# Varying a minibinder against bacterial endoribonuclease YbeY

Target, endoribonuclease YbeY: MLALRPEHHDSITLRIEAEPAAEAEDADDALAGAEMLTLDLTVQHGDALKAAARKALPKQKDIEAWIAPALFADAQLNVRFVDEEEGRTLNHTYRGKDYATNVLTFSYAETEDDPVAADIVLCCPVVEQEAKDQGKPLRAHYAHLIVHGALHAQGYDHEDPAQAEEMEGIETEVLAGLGFPDPYADR

Starting minibinder: RRRRRRRRLRRFRRRIRAGSFLIIADEEEGTLIITGPVKSLESLRAALSGLEDLLASISKKNKKMRKVVRRAIAIIKALIAEKEAQ

In silico complex, binder last:
């Protein structure tokens, strides 16, 4: 297998912004306004997940590698993989829907100034069925939904068509950089 | 202390694919996100070229964003220099 080795740290994500007080006049000063974005990731598995489903899940180092290029700020994220019953319960409790959906994002940030902190919950049976129905590798479908959830955690909203187009464009470019196909190619 | 999330809903970031690097520019906030492989000299050079094109495309009136892009260029040049010294 030619999978990337996690300990190589092949990519970084930098956030650069203007320094209103400090002027960058040389190379050392130019670096003063740059920040390497970091992810504090926790991965959880619901107790009711079957062993076969659990075995097919991406590992923490994979999820870290997928989310990092999608960051616009430091983030504390919890990714939870659940069965259909827990997925349905969560969607009902928080969205009033009586079915399980593929991914739910619960942000703890109340304003744009709050730190990025969220739960991203993936309902494994729904994701598995979608990958099968769409003819996609399961790993690629998880990568897409996890990046999608990470963008939601950072404030992207897809109700507005222009916002949806921007979000999908970012998803496509992030996934392309990770070696995944365009998730929207069949539209 | 009131924050208006709605002002961000209609904002657009420009996405620039520069080889294996992704560059996301928010000219209104004056921020730049750069993500990509730092161990590849070919990739770093593509990123530099993309940032130079971006700088050329930004109005001279937007001094804030031009400073941000010049800082990104300096960082990428430093990474290239480190790689060439190895």

All structures here are computed, and each reported effect is a model's assessment of the interface, not a measurement.

## 1. What does p.Leu22Thr do?

The modelled interface deteriorates sharply. Leu22, on the binder's second strand, lies against the target's helical Glu173 and Val174; with threonine, the model cannot place the binder reliably. The shorter, more polar side chain probably covers this patch poorly. The starting sequence remains the working design.

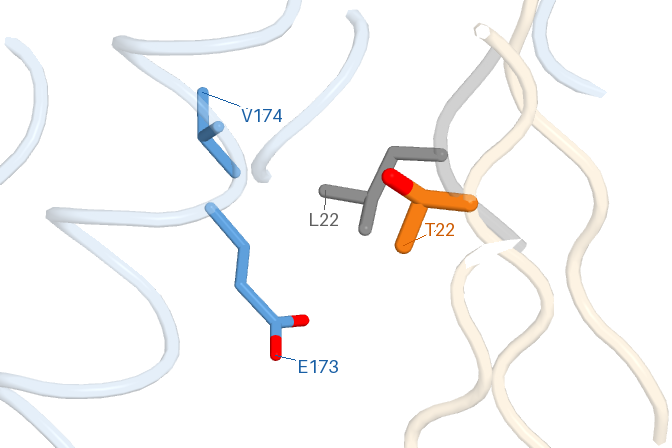
Binder p.Leu22Thr beside target Glu173 and Val174, with the old side chain gray, the new one orange and target residues blue. The close-ups each come from a single predicted structure, whose polar contacts are dashed; the discussion ignores those that don't recur across predictions.

## 2. How does p.Ala78Arg fare?

Predicted binding is unchanged. Ala78, in the binder's second helix, has no consistent target contact, and arginine only grazes target Leu31. Binder Arg13 also slips off target Phe72. Alanine stays.

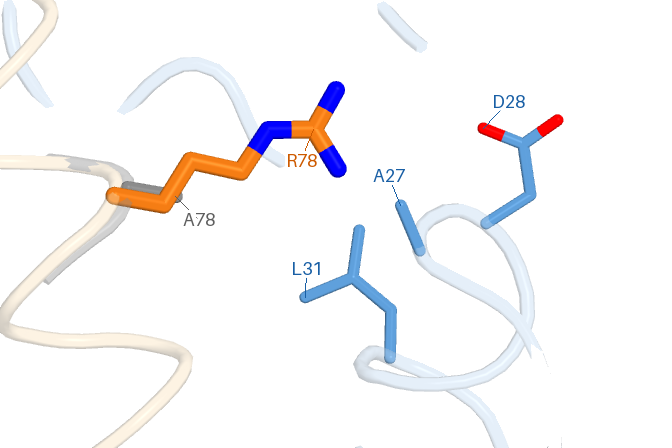
Binder p.Ala78Arg near target Ala27, Asp28 and Leu31.

## 3. What follows from p.Phe12Pro?

This substitution is predicted to strengthen binding. Phe12, in the loop before the binder's first strand, rests on target Ala162, whereas proline rests on target Glu166. Proline restricts the backbone and may help hold the loop in a useful shape, though the contacts alone do not explain the gain. Pro12 joins the working design.

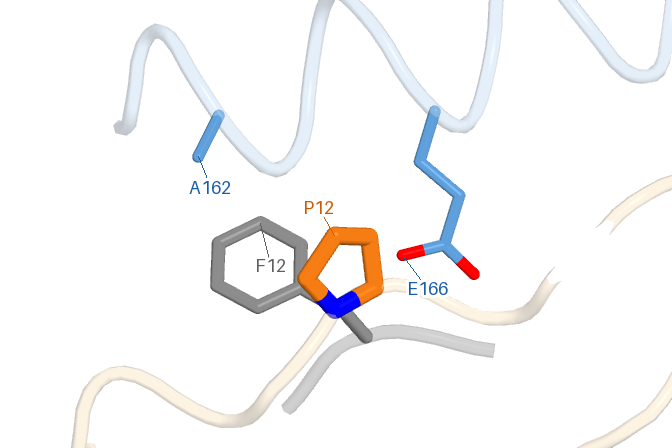
Binder p.Phe12Pro with target Ala162 and Glu166.

## 4. What happens with p.Thr31Val + p.Ile33Val?

Predicted binding is reduced. Both positions are on the binder's third strand, which pairs with a target strand. Val31 keeps threonine's contact with target Arg15 but loses Glu17, while Val33 still meets target Arg15 and Phe72. Elsewhere, binder Ile34 gains target Leu14 and binder Ile24 loses target Ile170. Looser packing could be responsible, but this variant cannot separate the substitutions. Neither is kept.

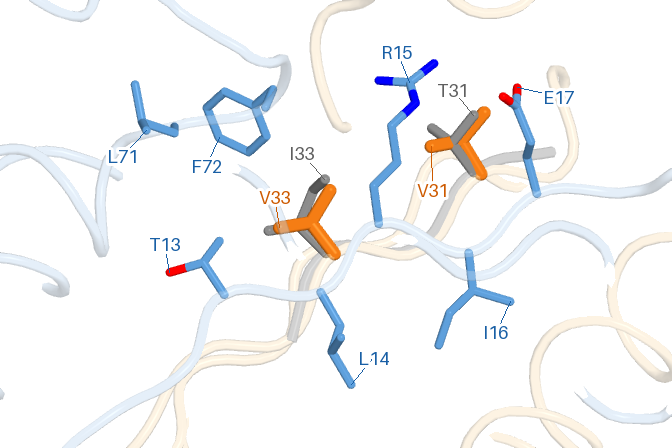
Binder p.Thr31Val + p.Ile33Val with target residues including Arg15, Glu17 and Phe72.

## 5. Where does p.Leu22Val + p.Val68Tyr lead?

The pair is computed to be strongly unfavorable and is dropped. Binder Val22 loses target Val174 and only brushes Glu173. In the binder's second helix, Val68 fits against target Ile16, Glu17 and Ala18, but the bulkier tyrosine retains only Ala18. Binder Arg17 and Thr35 also lose hydrogen bonds to the target backbone. Either substitution could be costly, although valine, like threonine, may be too short at position 22.

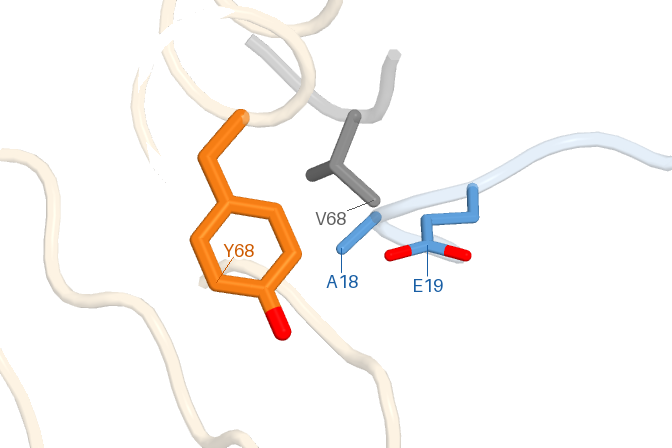
Binder p.Val68Tyr near target Ala18 and Glu19, with the old binder laid onto the new pose.

## 6. What is the effect of p.Arg10Leu + p.Ile24Phe?

The modelled interface improves. In the working design, loop residue Arg10 has no lasting contact. Leucine there settles against target Arg15 and Phe72, and its backbone hydrogen-bonds to target Tyr156. On the second strand, Phe24 keeps isoleucine's contacts with target Phe72 and Ile170 and extends to Glu173 and Val174.

The binder's loop contacts shift too: Leu9 gains target Gly155 and Tyr156, and Arg11 gains Glu166, while Arg13 lets go of Tyr156 and Glu166. Better coverage of the hydrophobic surface around target Phe72 plausibly explains the gain, though neither substitution can claim it alone. Both enter the working design.

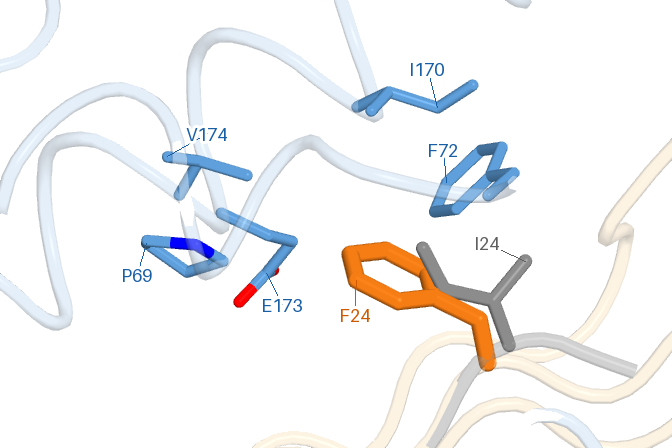
Binder p.Ile24Phe with target Pro69, Phe72, Ile170, Glu173 and Val174.

## 7. Does p.Arg15Ile make a difference?

Predicted binding holds about level. On the binder's first strand, Arg15 lies across target Gly169, Ile170 and Glu173, and isoleucine retains the latter two. A few neighboring contacts fade, including binder Phe24 with target Ile170. This position seems to offer packing more than charge. Arginine is retained.

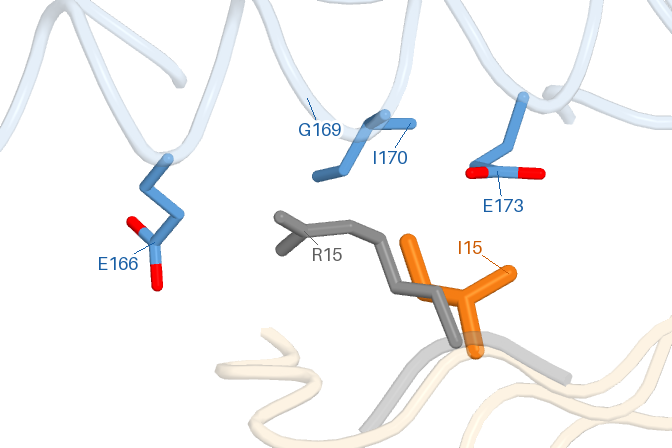
Binder p.Arg15Ile with target Glu166, Gly169, Ile170 and Glu173.

## 8. What does p.Ala78Arg do in this background?

The computed effect is again neutral. Where alanine makes no stable contact, arginine now hydrogen-bonds to the backbone of target Ala27 and leans on Ala30. These contacts may be too exposed to be worth much, and the substitution is not adopted.

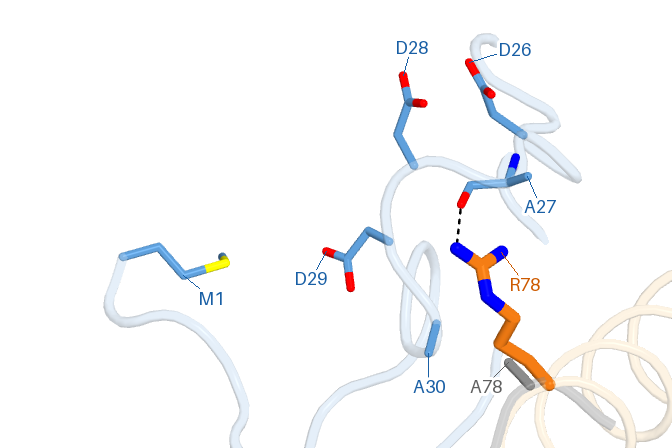
Binder p.Ala78Arg beside the target stretch from Asp26 to Ala30.

## 9. How about p.Arg1Ser + p.Thr31Val?

Predicted binding is essentially unchanged, and neither is carried forward. Binder position 1 has no regular partner with either residue. Val31 meets target Arg15 and Glu17 as threonine does, so the hydroxyl appears dispensable. That casts suspicion on p.Ile33Val in variant 4, although the background there was different.

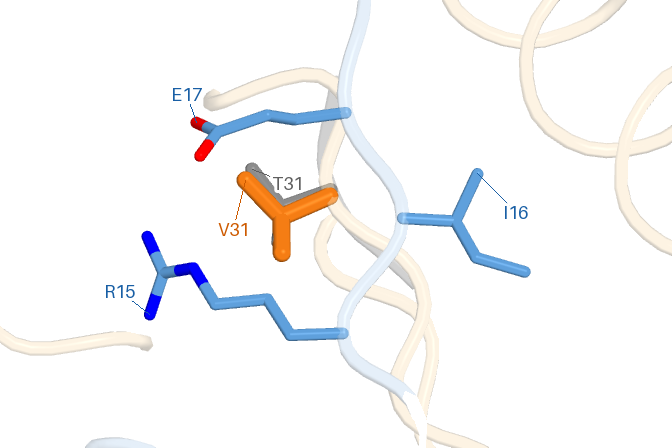
Binder p.Thr31Val with target Arg15, Ile16 and Glu17.

## 10. What comes of p.Arg4Ser + p.Ala78Arg?

The modelled interface rates about the same. Neither original residue holds the target steadily. Binder Ser4 now touches target Pro115, Arg78 skims Asp28 and Ala30, and binder Arg7 gains salt bridges to target Glu17 and Glu35. These extra contacts bring no clear benefit, perhaps because the binder's N-terminal tail is mobile. The working design stands.

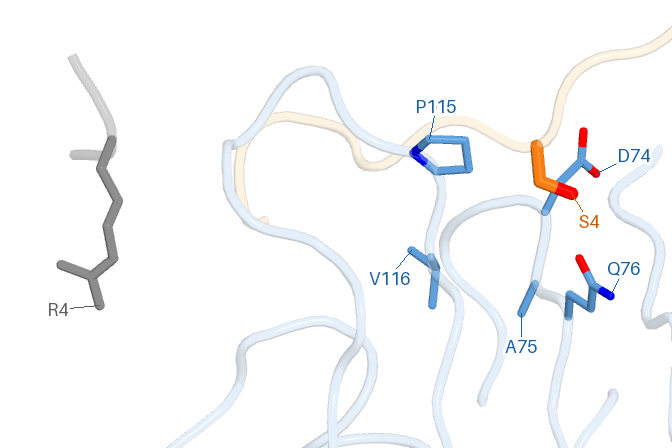
Binder p.Arg4Ser near target Asp74, Pro115 and Val116, with the old binder laid onto the new pose.

## 11. What does p.Gly36Pro change?

It is predicted to weaken binding greatly. Gly36, on the binder's third strand, hydrogen-bonds through its backbone to target Ser11 and Ile12. Proline loses both bonds and merely rests on Ile12, while neighboring binder Thr35 loses its bonds to target Ile12 and Thr13. Proline lacks an amide hydrogen and constrains the backbone, probably disrupting the strand pairing. Glycine stays.

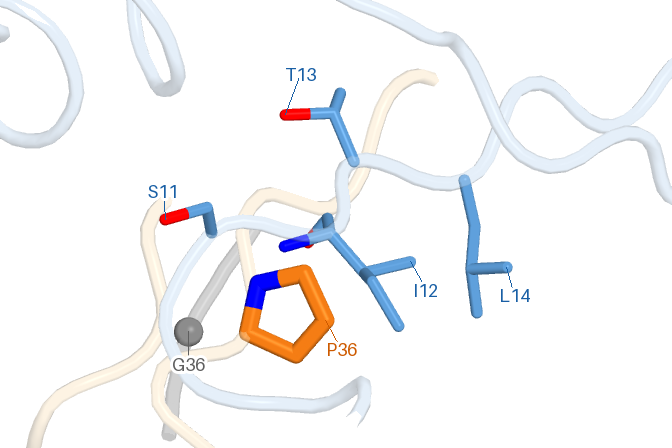
Binder p.Gly36Pro beside target Ser11 through Leu14.

## 12. Does p.Phe21Trp matter?

Predicted binding hardly moves. Phe21, on the binder's second strand, makes no persistent target contact, while the larger tryptophan reaches target Ile12. Binder Arg7 also forms a salt bridge with target Glu17. There seems to be room for the bigger ring but little reward, so phenylalanine remains.

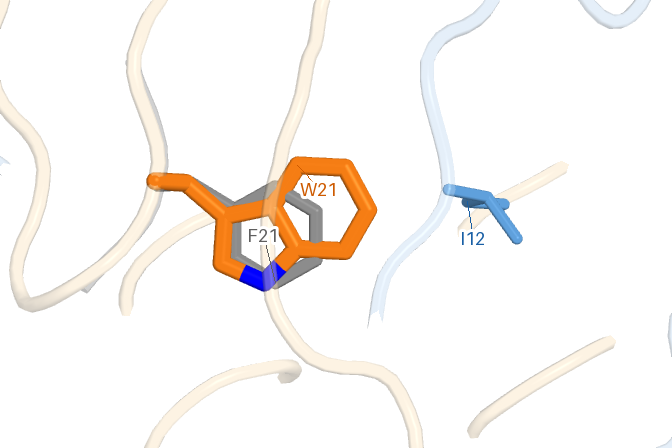
Binder p.Phe21Trp with target Ile12.

## 13. How does the interface respond to p.Leu10His?

The modelled interface deteriorates severely. Histidine maintains none of binder Leu10's contacts with target Arg15, Phe72 and Tyr156. Binder Leu9, Pro12 and Phe24 also lose their respective contacts with target Gly155, Phe72 and Glu173. Since neither arginine nor histidine settles here in these variants, a nonpolar side chain probably anchors the loop. Leucine is kept.

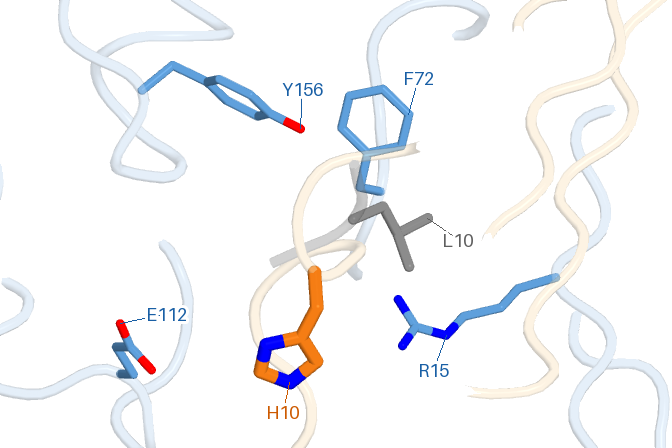
Binder p.Leu10His with target Arg15, Phe72, Glu112 and Tyr156.

## 14. What results from p.Arg5Tyr + p.Leu32Pro?

Predicted binding is drastically reduced, and no reliable pose emerges. Binder Arg5 has no fixed partner, whereas Leu32, on the third strand, pairs backbone to backbone with target Ile16. Proline cannot donate a backbone hydrogen bond and is the likelier cause, though the pair leaves that unproven. Both are discarded.

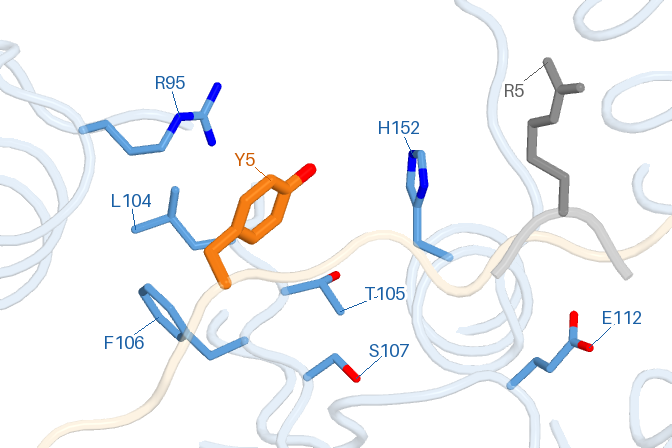
Binder p.Arg5Tyr near target residues including Phe106, Glu112 and His152, with the variant laid onto the earlier design's pose.

## 15. What does p.Arg4Ser do alone?

It leaves predicted binding where it was. Binder Arg4 has no consistent contact, and serine only flirts with target Asp74, Pro115 and Val116. This tail position appears to contribute little, and arginine stays.

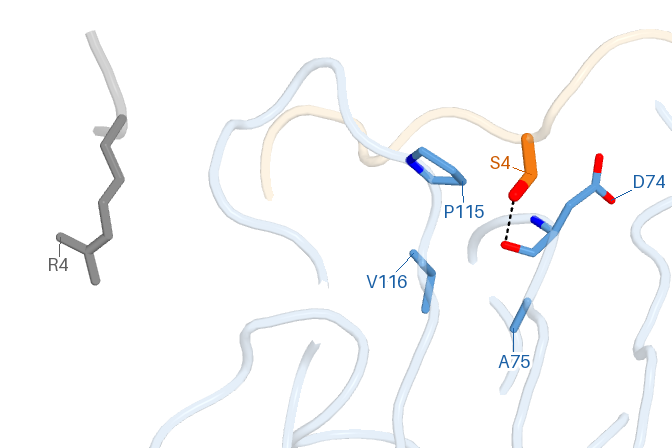
Binder p.Arg4Ser near target Asp74, Pro115 and Val116, with the old binder laid onto the new pose.

## 16. What is the outcome of p.Arg71Leu?

The substitution is computed to be neutral and is not taken up. From the binder's second helix, Arg71 lies on target Ile16 and Ala30 and hydrogen-bonds to the backbones of Glu17 and Ala32. Leucine gives up those bonds but sits against target Ile16, Ala32 and Gly33. Nonpolar packing may offset the lost polar contacts.

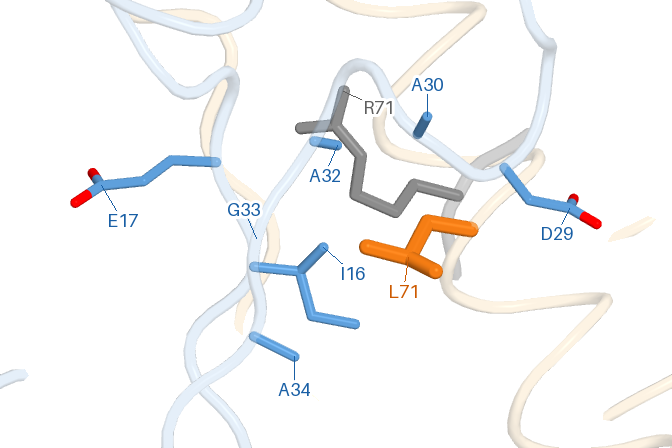
Binder p.Arg71Leu with target residues including Ile16, Glu17, Ala30, Ala32 and Gly33.

## 17. How does p.Gly36Leu play out?

It is computed to be highly unfavorable. Leucine preserves binder Gly36's backbone pairing with target Ile12 but loses the bond to Ser11. Binder Thr35 loses its bond to target Ile12, and binder Leu10 and Thr31 lose contact with target Arg15 and Glu17, respectively. Together with the proline result, this suggests a need for glycine's small size or backbone freedom. Gly36 remains.

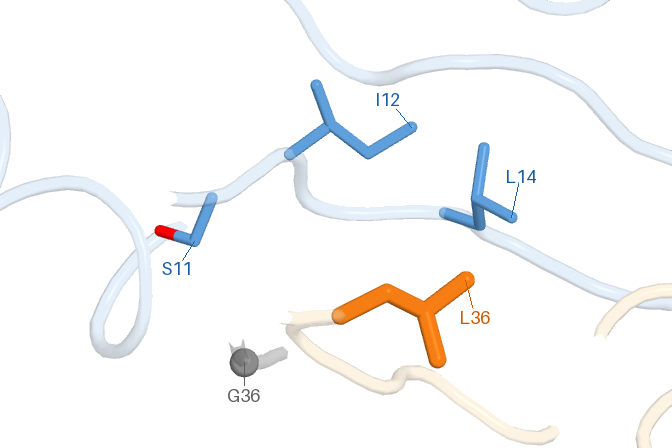
Binder p.Gly36Leu with target Ser11, Ile12 and Leu14.

## The resulting design

The best design carries p.Arg10Leu + p.Phe12Pro + p.Ile24Phe. Its interface is confidently modelled, and predicted binding is much improved over the start.

Final sequence: RRRRRRRRLLRPRRRIRAGSFLIFADEEEGTLIITGPVKSLESLRAALSGLEDLLASISKKNKKMRKVVRRAIAIIKALIAEKEAQ

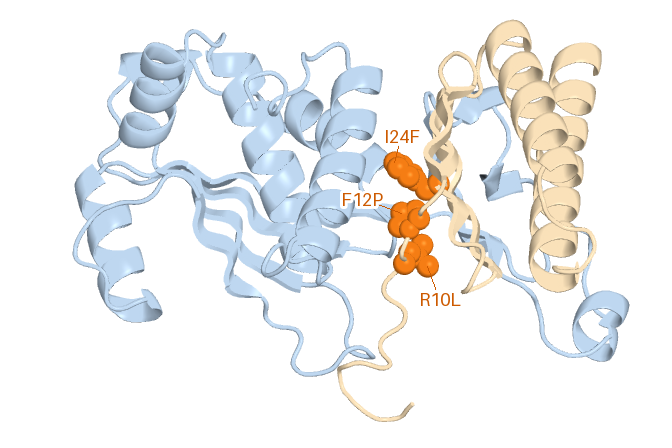
The final complex, with the target pale blue, the binder pale orange and side chains that differ from the start as orange spheres.

## What does YbeY want from a binder?

The predictions favor a binder strand that pairs with the target's Ser11 to Ala18 stretch, using the backbones of binder Gly30, Leu32, Ile34 and Gly36. Glycine is preferred at 36, and proline is best avoided along this strand.

They also favor nonpolar coverage of target Phe72 and the helix bearing Ile170, Glu173 and Val174. The binder supplies leucine at 10, proline at 12, leucine at 22 and phenylalanine at 24, the last tested only alongside Leu10. Avoid polar residues at 10 and short side chains at 22. On weaker evidence from paired substitutions, keep Ile33 and a compact Val68.

Binder positions 15, 21, 31 and 71 tolerate the hydrophobic alternatives tried, while extra contacts from positions 4 and 78 bring no predicted gain.